# Design review: a minibinder for ribosomal protein uL10

The target was large ribosomal subunit protein uL10 from Lactobacillaceae.

Target sequence: MSEQTVAIKAKKVASVTEELKNASSIVIINYRGLTVAEVTDLRQQLRDEGVKMEVIKNKVMDRAAAEAGFDDLKPTFNGPTAVVFSSEDPVAGPKIVHNFAKTNDKLKLKGGVIDGEVASLEEITAYAALPSREELLSTLANILQAPVRNFAYGVKAIADKKQSDDGDAA

Its site ran from a patch bearing acidic residues, through a short loop, and along a largely hydrophobic helical stretch. The 76-residue binder covered it with two helices joined by a loop.

Starting binder: ESILEKIIKSLSEAIKKLEKLIEELKRMIEKLKKSSSYRSFKSFIEFLKELLEATEKAKKTFKEMREIVKEALASQ

Here is the predicted structure of the unmutated complex.
Amino acid sequence: MSEQTVAIKAKKVASVTEELKNASSIVIINYRGLTVAEVTDLRQQLRDEGVKMEVIKNKVMDRAAAEAGFDDLKPTFNGPTAVVFSSEDPVAGPKIVHNFAKTNDKLKLKGGVIDGEVASLEEITAYAALPSREELLSTLANILQAPVRNFAYGVKAIADKKQSDDGDAA
Amino acid sequence: ESILEKIIKSLSEAIKKLEKLIEELKRMIEKLKKSSSYRSFKSFIEFLKELLEATEKAKKTFKEMREIVKEALASQ
């Protein structure tokens, strides 16, 4: 009887430990006071970016975090907590929950993990506010594009005038 | 406004935008280096430093191009 319960819990701890180790970023949030509609909306936004939100019992998180080497994360495992796992894009989860919290003051970010290092609330918030690598590269590319376009227009104008002058000479 | 004047204006506008981007990148790097979690931001800081270098080179190139076009305009 309780042997089966212990085995199920151990499997859950092992599963969560693997998720913690494999995530590119992790955000710990408090969702107390959110309506079912608001939680559903948040889950949908996360799902659209391939990010997983999972409610995990605090005792399971305590053990999984210890096994994953994230002991410093343990102070965040109190009250109604959820865990946001970003697997491919480490910025996706942090940005979505940060932006959601801007328009819903009941959602609280508590901390997380970035690049395998435990991060405070302040660090997660700062990370979430950073522009993405793609955004920064696009910004530079857009700046470079205008002078190139104007050179091309200038070359076309010269070519068009030369073609007209040749026609007049005939 | 001549074609050369339009090119000079476009380069000047791009140089201003590059200067703004350089300042923003420097500010982000400085802020992240002072963070107690510098290790968490290490790979992003390295990216910012590379982007800063590329942006500074682009600005230098556009300034050189602008001087060349200004000389061409003055010789007309």

All structures and effects on binding described here were computed, and none was tested experimentally.

## L25->I + S43->V + F47->W + A58->G

In the binder's second helix, S43 hydrogen-bonded to target D115, and F47 lay against target R133, L136 and L137. Binder L25 and A58 only grazed the site. The variant was predicted to bind more weakly than the start and was dropped.

W47 kept the same neighbors, but valine could not supply the serine's hydrogen bond, and I25 and G58 made no lasting contact. The lost bond or a helix loosened by glycine may have contributed.

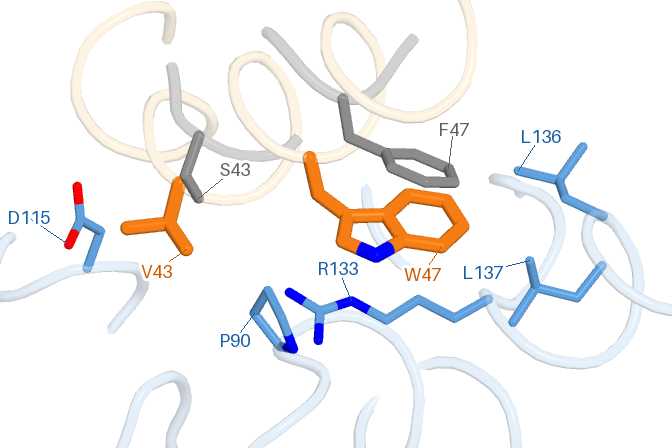
F47->W and S43->V near target D115, R133, L136 and L137, with old side chains gray, new ones orange and target residues blue. Here and below, any dashes link polar atoms that lie close in one sampled model; the text goes by what most predictions agree on, which may be fewer bonds.

## E24->R

Binder E24, in the first helix, had no consistent target partner. Predicted affinity was essentially unchanged, so the start remained the current lead. The arginine brushed target P131, E135 and L136, apparently too lightly to profit from the opposite charge on E135.

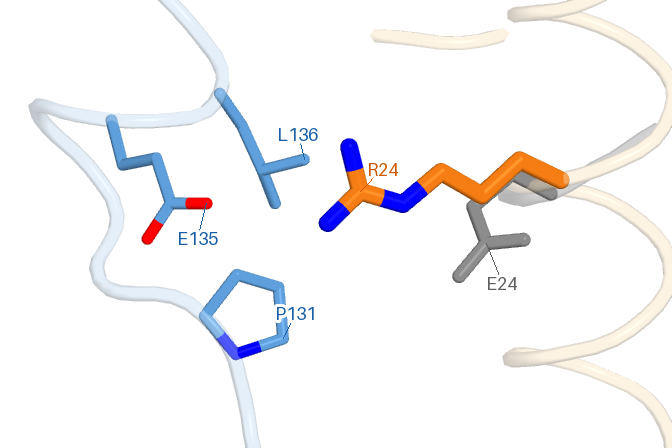
E24->R beside target P131, E135 and L136.

## I3->M + F44->Y

Near the binder's N-terminus, I3 touched target G154 and A157, while F44 in the second helix met target L130 and R133. The pair gave a predicted gain and became the current lead.

M3 contacted target G154 and I158. Y44 settled among target V91, Y127 and L130 and hydrogen-bonded to the backbone of P131. Its hydroxyl plausibly anchored the ring at the target's loop, though neither replacement was tried alone.

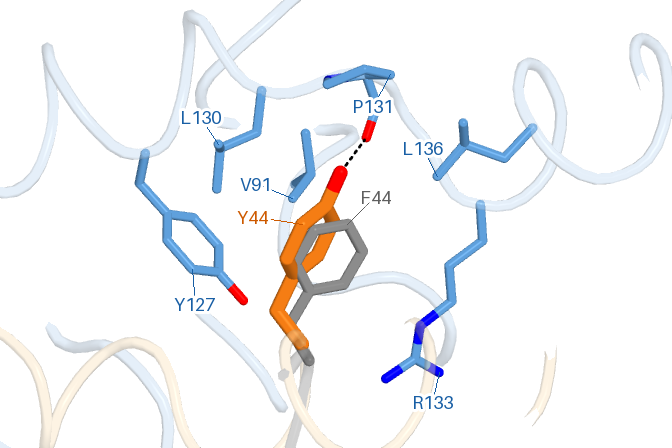
F44->Y among target V91, Y127, L130 and P131.

## Y44->F + F47->Y

This variant removed the hydroxyl bonded to target P131 and added one to binder F47, beside target R133, L136 and L137. Predicted affinity fell, and neither replacement was kept.

F44 retained nonpolar contacts without the bond. Y47 bonded to the backbone of target R133 but left L137, suggesting that a hydroxyl was better placed at position 44 than at 47.

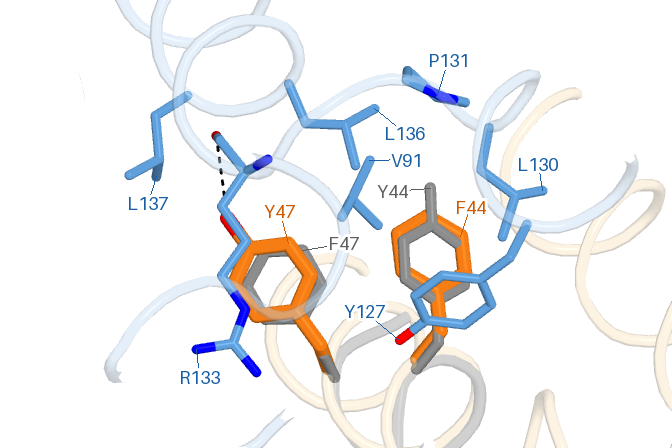
Y44->F and F47->Y with target L130, P131, R133, L136 and L137.

## A14->F + L51->V

Binder A14 sat against target P147, and L51, on the other helix, against target L136. The predicted loss was large, leaving the current lead in place.

F14 touched target A146 and P147, while V51 lost its contact. Binder M3, I7 and F47 also lost partners, so the bulky ring may have wedged the surfaces apart while the shorter valine left a gap.

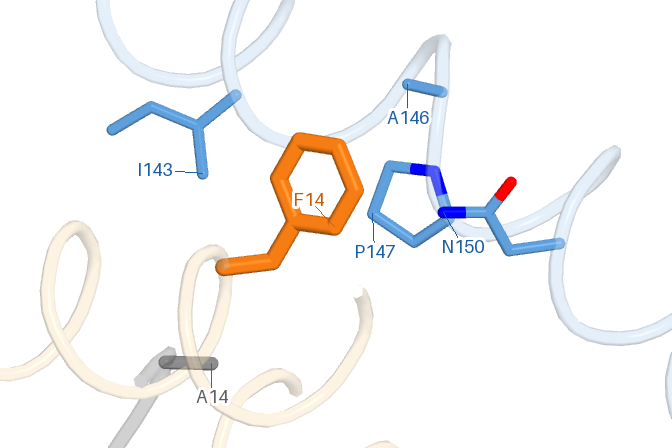
A14->F facing target I143, A146, P147 and N150.

## S40->Y

Early in the binder's second helix, S40 touched target I114. With tyrosine there, the binder was predicted to bind more tightly, and the replacement was carried forward.

Y40 spread across target I114, E117, V118, A119 and E123, hydrogen-bonding to E123 and the V118 backbone. The ring probably covered surface that serine was too small to reach.

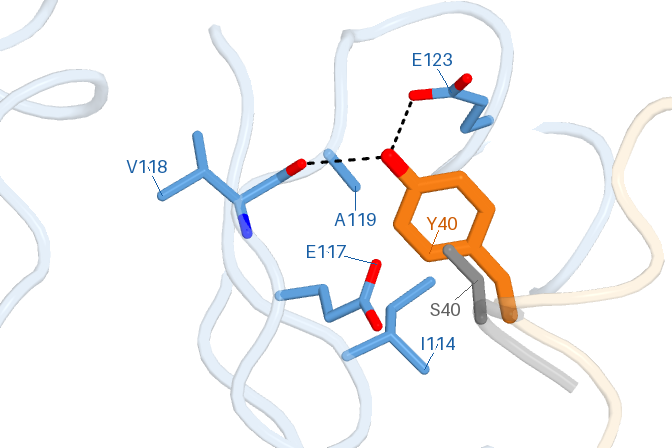
S40->Y against target I114, E117, V118, A119 and E123.

## I7->F + M28->P + F47->A + F62->I

Binder I7 contacted target N150 and F151, M28 met P131, F47 lay by R133, L136 and L137, and F62 covered L144, P147 and V148. Predicted affinity fell sharply, and the variant was discarded.

The binder could not be placed reliably, so contacts offered no explanation. Proline within a helix and removal of the ring at 47 were plausible chemical causes.

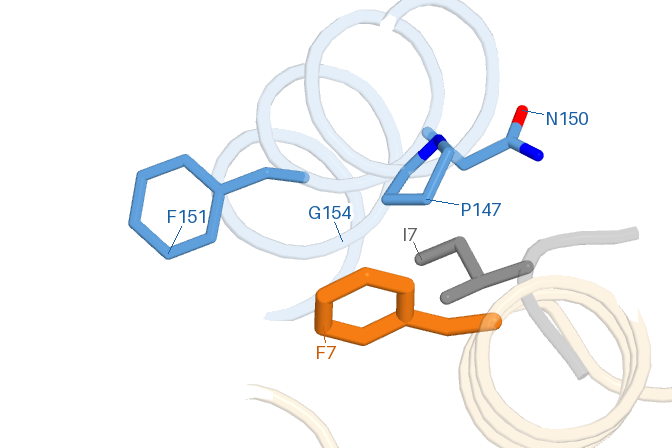
I7->F with target P147, N150, F151 and G154.

## S37->M + F62->L

S37, in the binder's loop, by then only skimmed target E123, while F62 rested on target L144, P147 and V148. Together the replacements were predicted to be helpful and entered the current lead.

M37 lay along target E123 and A126. L62 kept only target L144, which binder A58 now also met. Added surface at the loop or a closer fit around leucine could explain the result.

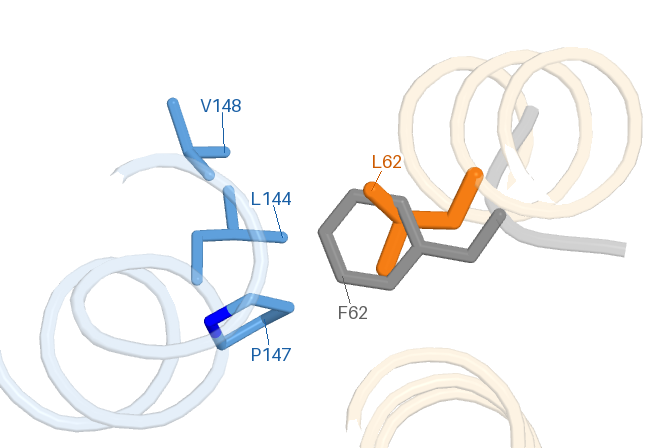
F62->L near target L144, P147 and V148.

## K6->R + K17->R

Of these lysines in the binder's first helix, only K17 had a steady partner, target I143. The exchange was predicted to be harmless but was not adopted. R6 stayed free and R17 still leaned on I143, consistent with preserving both charge and a long side chain.

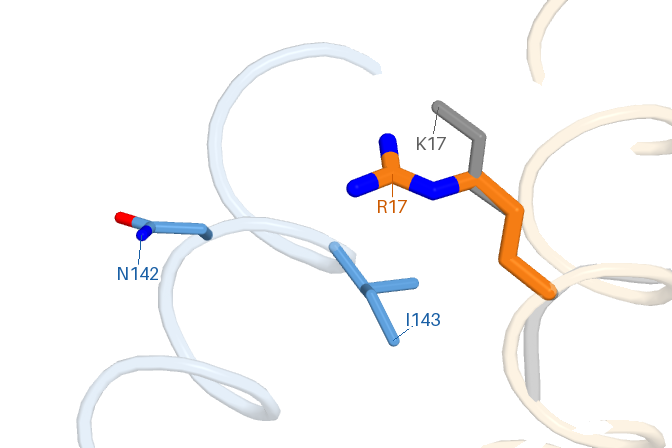
K17->R beside target N142 and I143.

## K20->D + E23->A + R39->K + F41->Y

Binder K20 and E23 made no sustained contact, R39 grazed target D115, E117 and E123, and F41 touched target Y127 and L130. Predicted affinity rose, and all four replacements were retained.

K39 rested against target E117, Y41 kept the phenylalanine's partners, and D20 and A23 remained off the interface. These small contact changes did not clearly explain the gain.

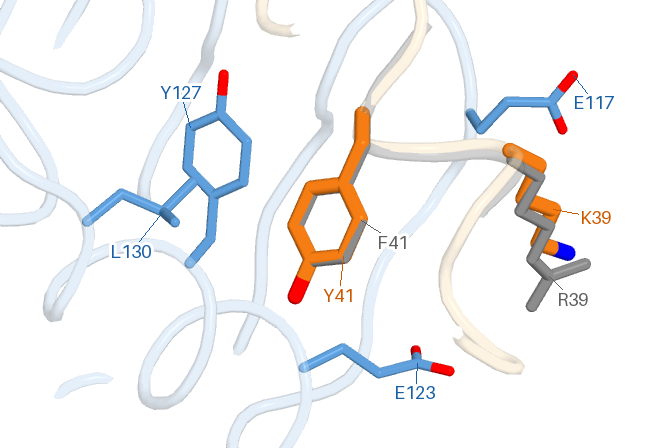
F41->Y and R39->K with target E117, E123, Y127 and L130.

## S10->E + S36->P

Binder S10 hydrogen-bonded to target N150, while S36 in the binder's loop no longer had a partner. Predicted binding stayed about level, and the current lead stood.

E10 preserved the bond and added contact with target A146 and P147, without evident benefit. P36 stayed clear of the target, and the loop presumably accommodated its rigidity.

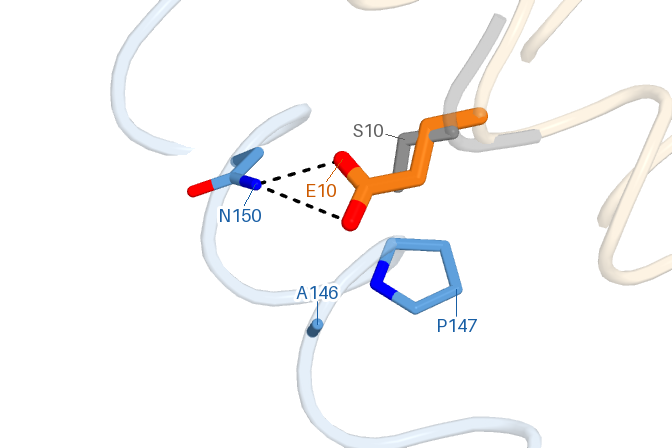
S10->E near target A146, P147 and N150.

## M3->T + I7->H + M28->V + F47->Q

Binder M3 met target G154 and A157, I7 met N150, M28 met P131, and F47 met R133, L136 and L137. The variant was predicted to bind far more weakly and was rejected.

T3 and V28 disengaged, and Q47 traded the ring's contacts for a bond to the backbone of target E88. H7 bonded to the target backbone at N150 and G154. The new polar interactions apparently could not repay the lost hydrophobic contact.

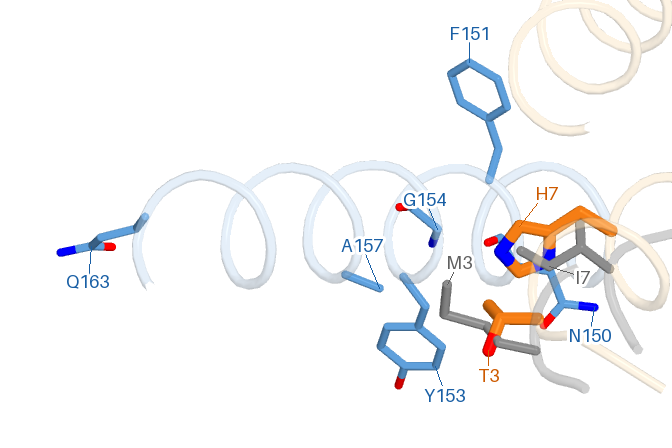
I7->H and M3->T near target N150, Y153, G154 and A157.

## M3->L + L4->F

Binder M3 lay on target G154 and A157, with L4 just reaching target I158. Neither a gain nor a loss was predicted, and the pair was set aside. F4 covered G154 and I158 as L3 largely withdrew, so one contact may have offset the other.

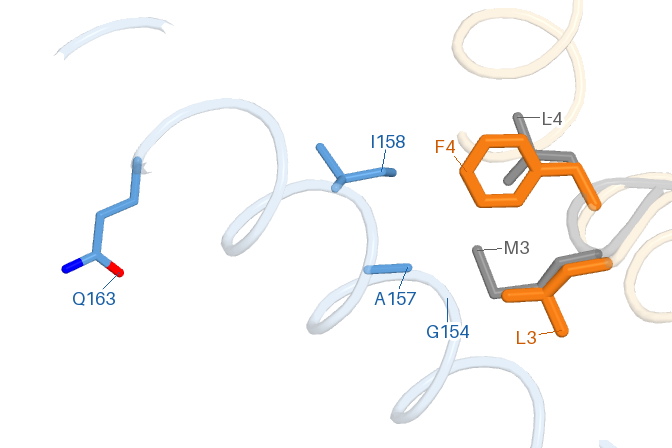
M3->L and L4->F beside target G154, A157 and I158.

## L48->E + T55->E

Along the binder's second helix, L48 brushed target L136 and T55 touched target L140. The glutamates were predicted to be roughly neutral and were not kept.

E48 had no stable contact, while E55 still met L140. Both positions may have been exposed enough to leave a charge in water.

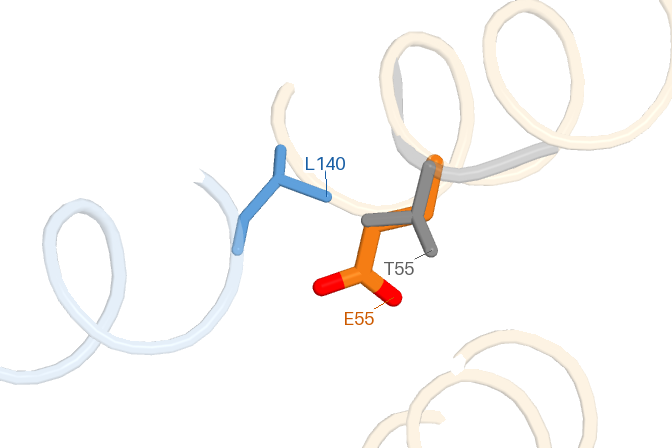
T55->E next to target L140.

## I7->L + K17->A

Binder I7 and K17 contacted target N150 and I143, respectively. Predicted affinity held steady, and the current lead was unchanged. L7 reached target F151 as well as N150, and A17 still touched I143, suggesting that position 17 needed neither length nor charge.

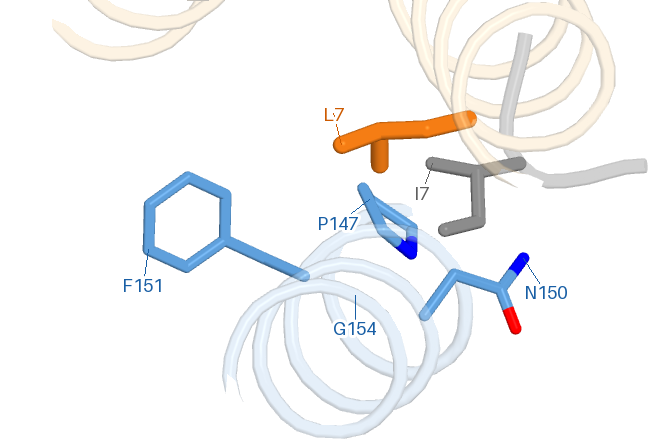
I7->L with target P147, N150, F151 and G154.

## I7->M + Y40->F + M65->L + S75->A

Binder Y40 hydrogen-bonded to target V118 and E123, I7 touched target N150, M65 touched target F151, and S75 was free. This variant was predicted to bind about as tightly as the current lead and did not replace it.

M7 and L65 both met target F151, and A75 stayed free. F40 lost the hydrogen bonds but kept the ring's neighbors. The ring therefore seemed more important than its hydroxyl, although the other replacements could have compensated.

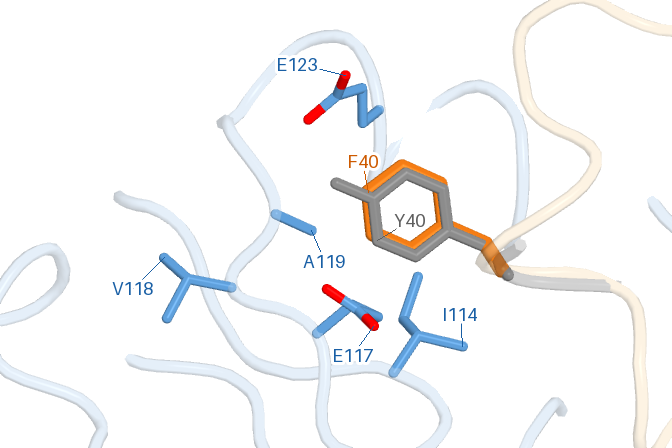
Y40->F against target I114, E117, V118, A119 and E123.

## L18->G + Y41->K

Binder L18 nestled against target I143 and L144, and Y41 against target Y127 and L130. The combination was predicted to be very harmful and was dropped.

G18 scarcely reached I143. K41 kept the tyrosine's partners, but neighboring K39 and Y40 lost contacts. A cavity, a more flexible first helix or disturbance around position 41 could each have contributed.

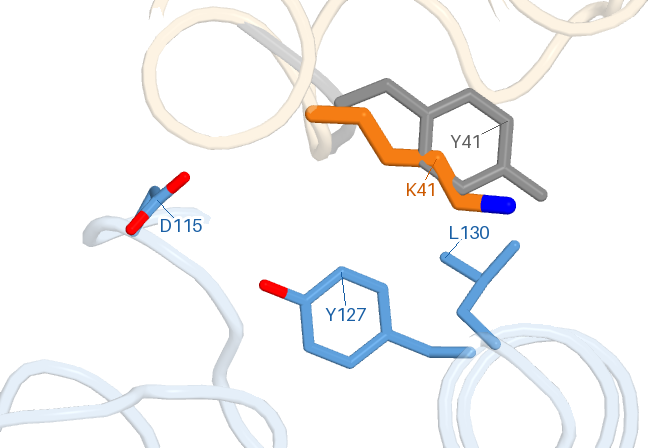
Y41->K near target D115, Y127 and L130.

## The final design and what the target favors

The best design carried I3->M + K20->D + E23->A + S37->M + R39->K + S40->Y + F41->Y + F44->Y + F62->L. It was predicted to bind far more tightly than the start, with a confidently modeled interface.

Final binder: ESMLEKIIKSLSEAIKKLEDLIAELKRMIEKLKKSSMYKYYKSYIEFLKELLEATEKAKKTLKEMREIVKEALASQ

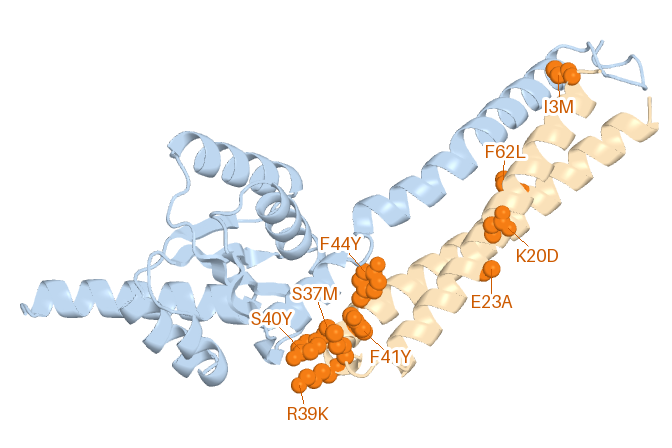
The final complex, with the target pale blue, the binder pale orange and side chains that differ from the start as orange spheres.

The predictions favored an aromatic cluster early in the binder's second helix. The clearest evidence was for a ring at 40, covering the target patch around I114 and E123, with its hydroxyl apparently optional. Combined replacements supported tyrosine at 44 to bond with the target's P131 backbone, an aromatic residue at 41 against target Y127 and L130, and phenylalanine at 47 against target L136 and L137. Every variant that replaced F47 brought a predicted loss, though always alongside other changes.

Elsewhere on the binder, the predictions favored a small residue at 14, leucines at 18, 51 and 62, and methionines at 28 and 37, again judged from combinations. Positions 17, 48 and 55 appeared tolerant. The changes to avoid were those that accompanied large predicted losses: bulk at 14, proline or glycine in the first helix, and shortened or polar side chains at the main hydrophobic contacts, even where they made new hydrogen bonds.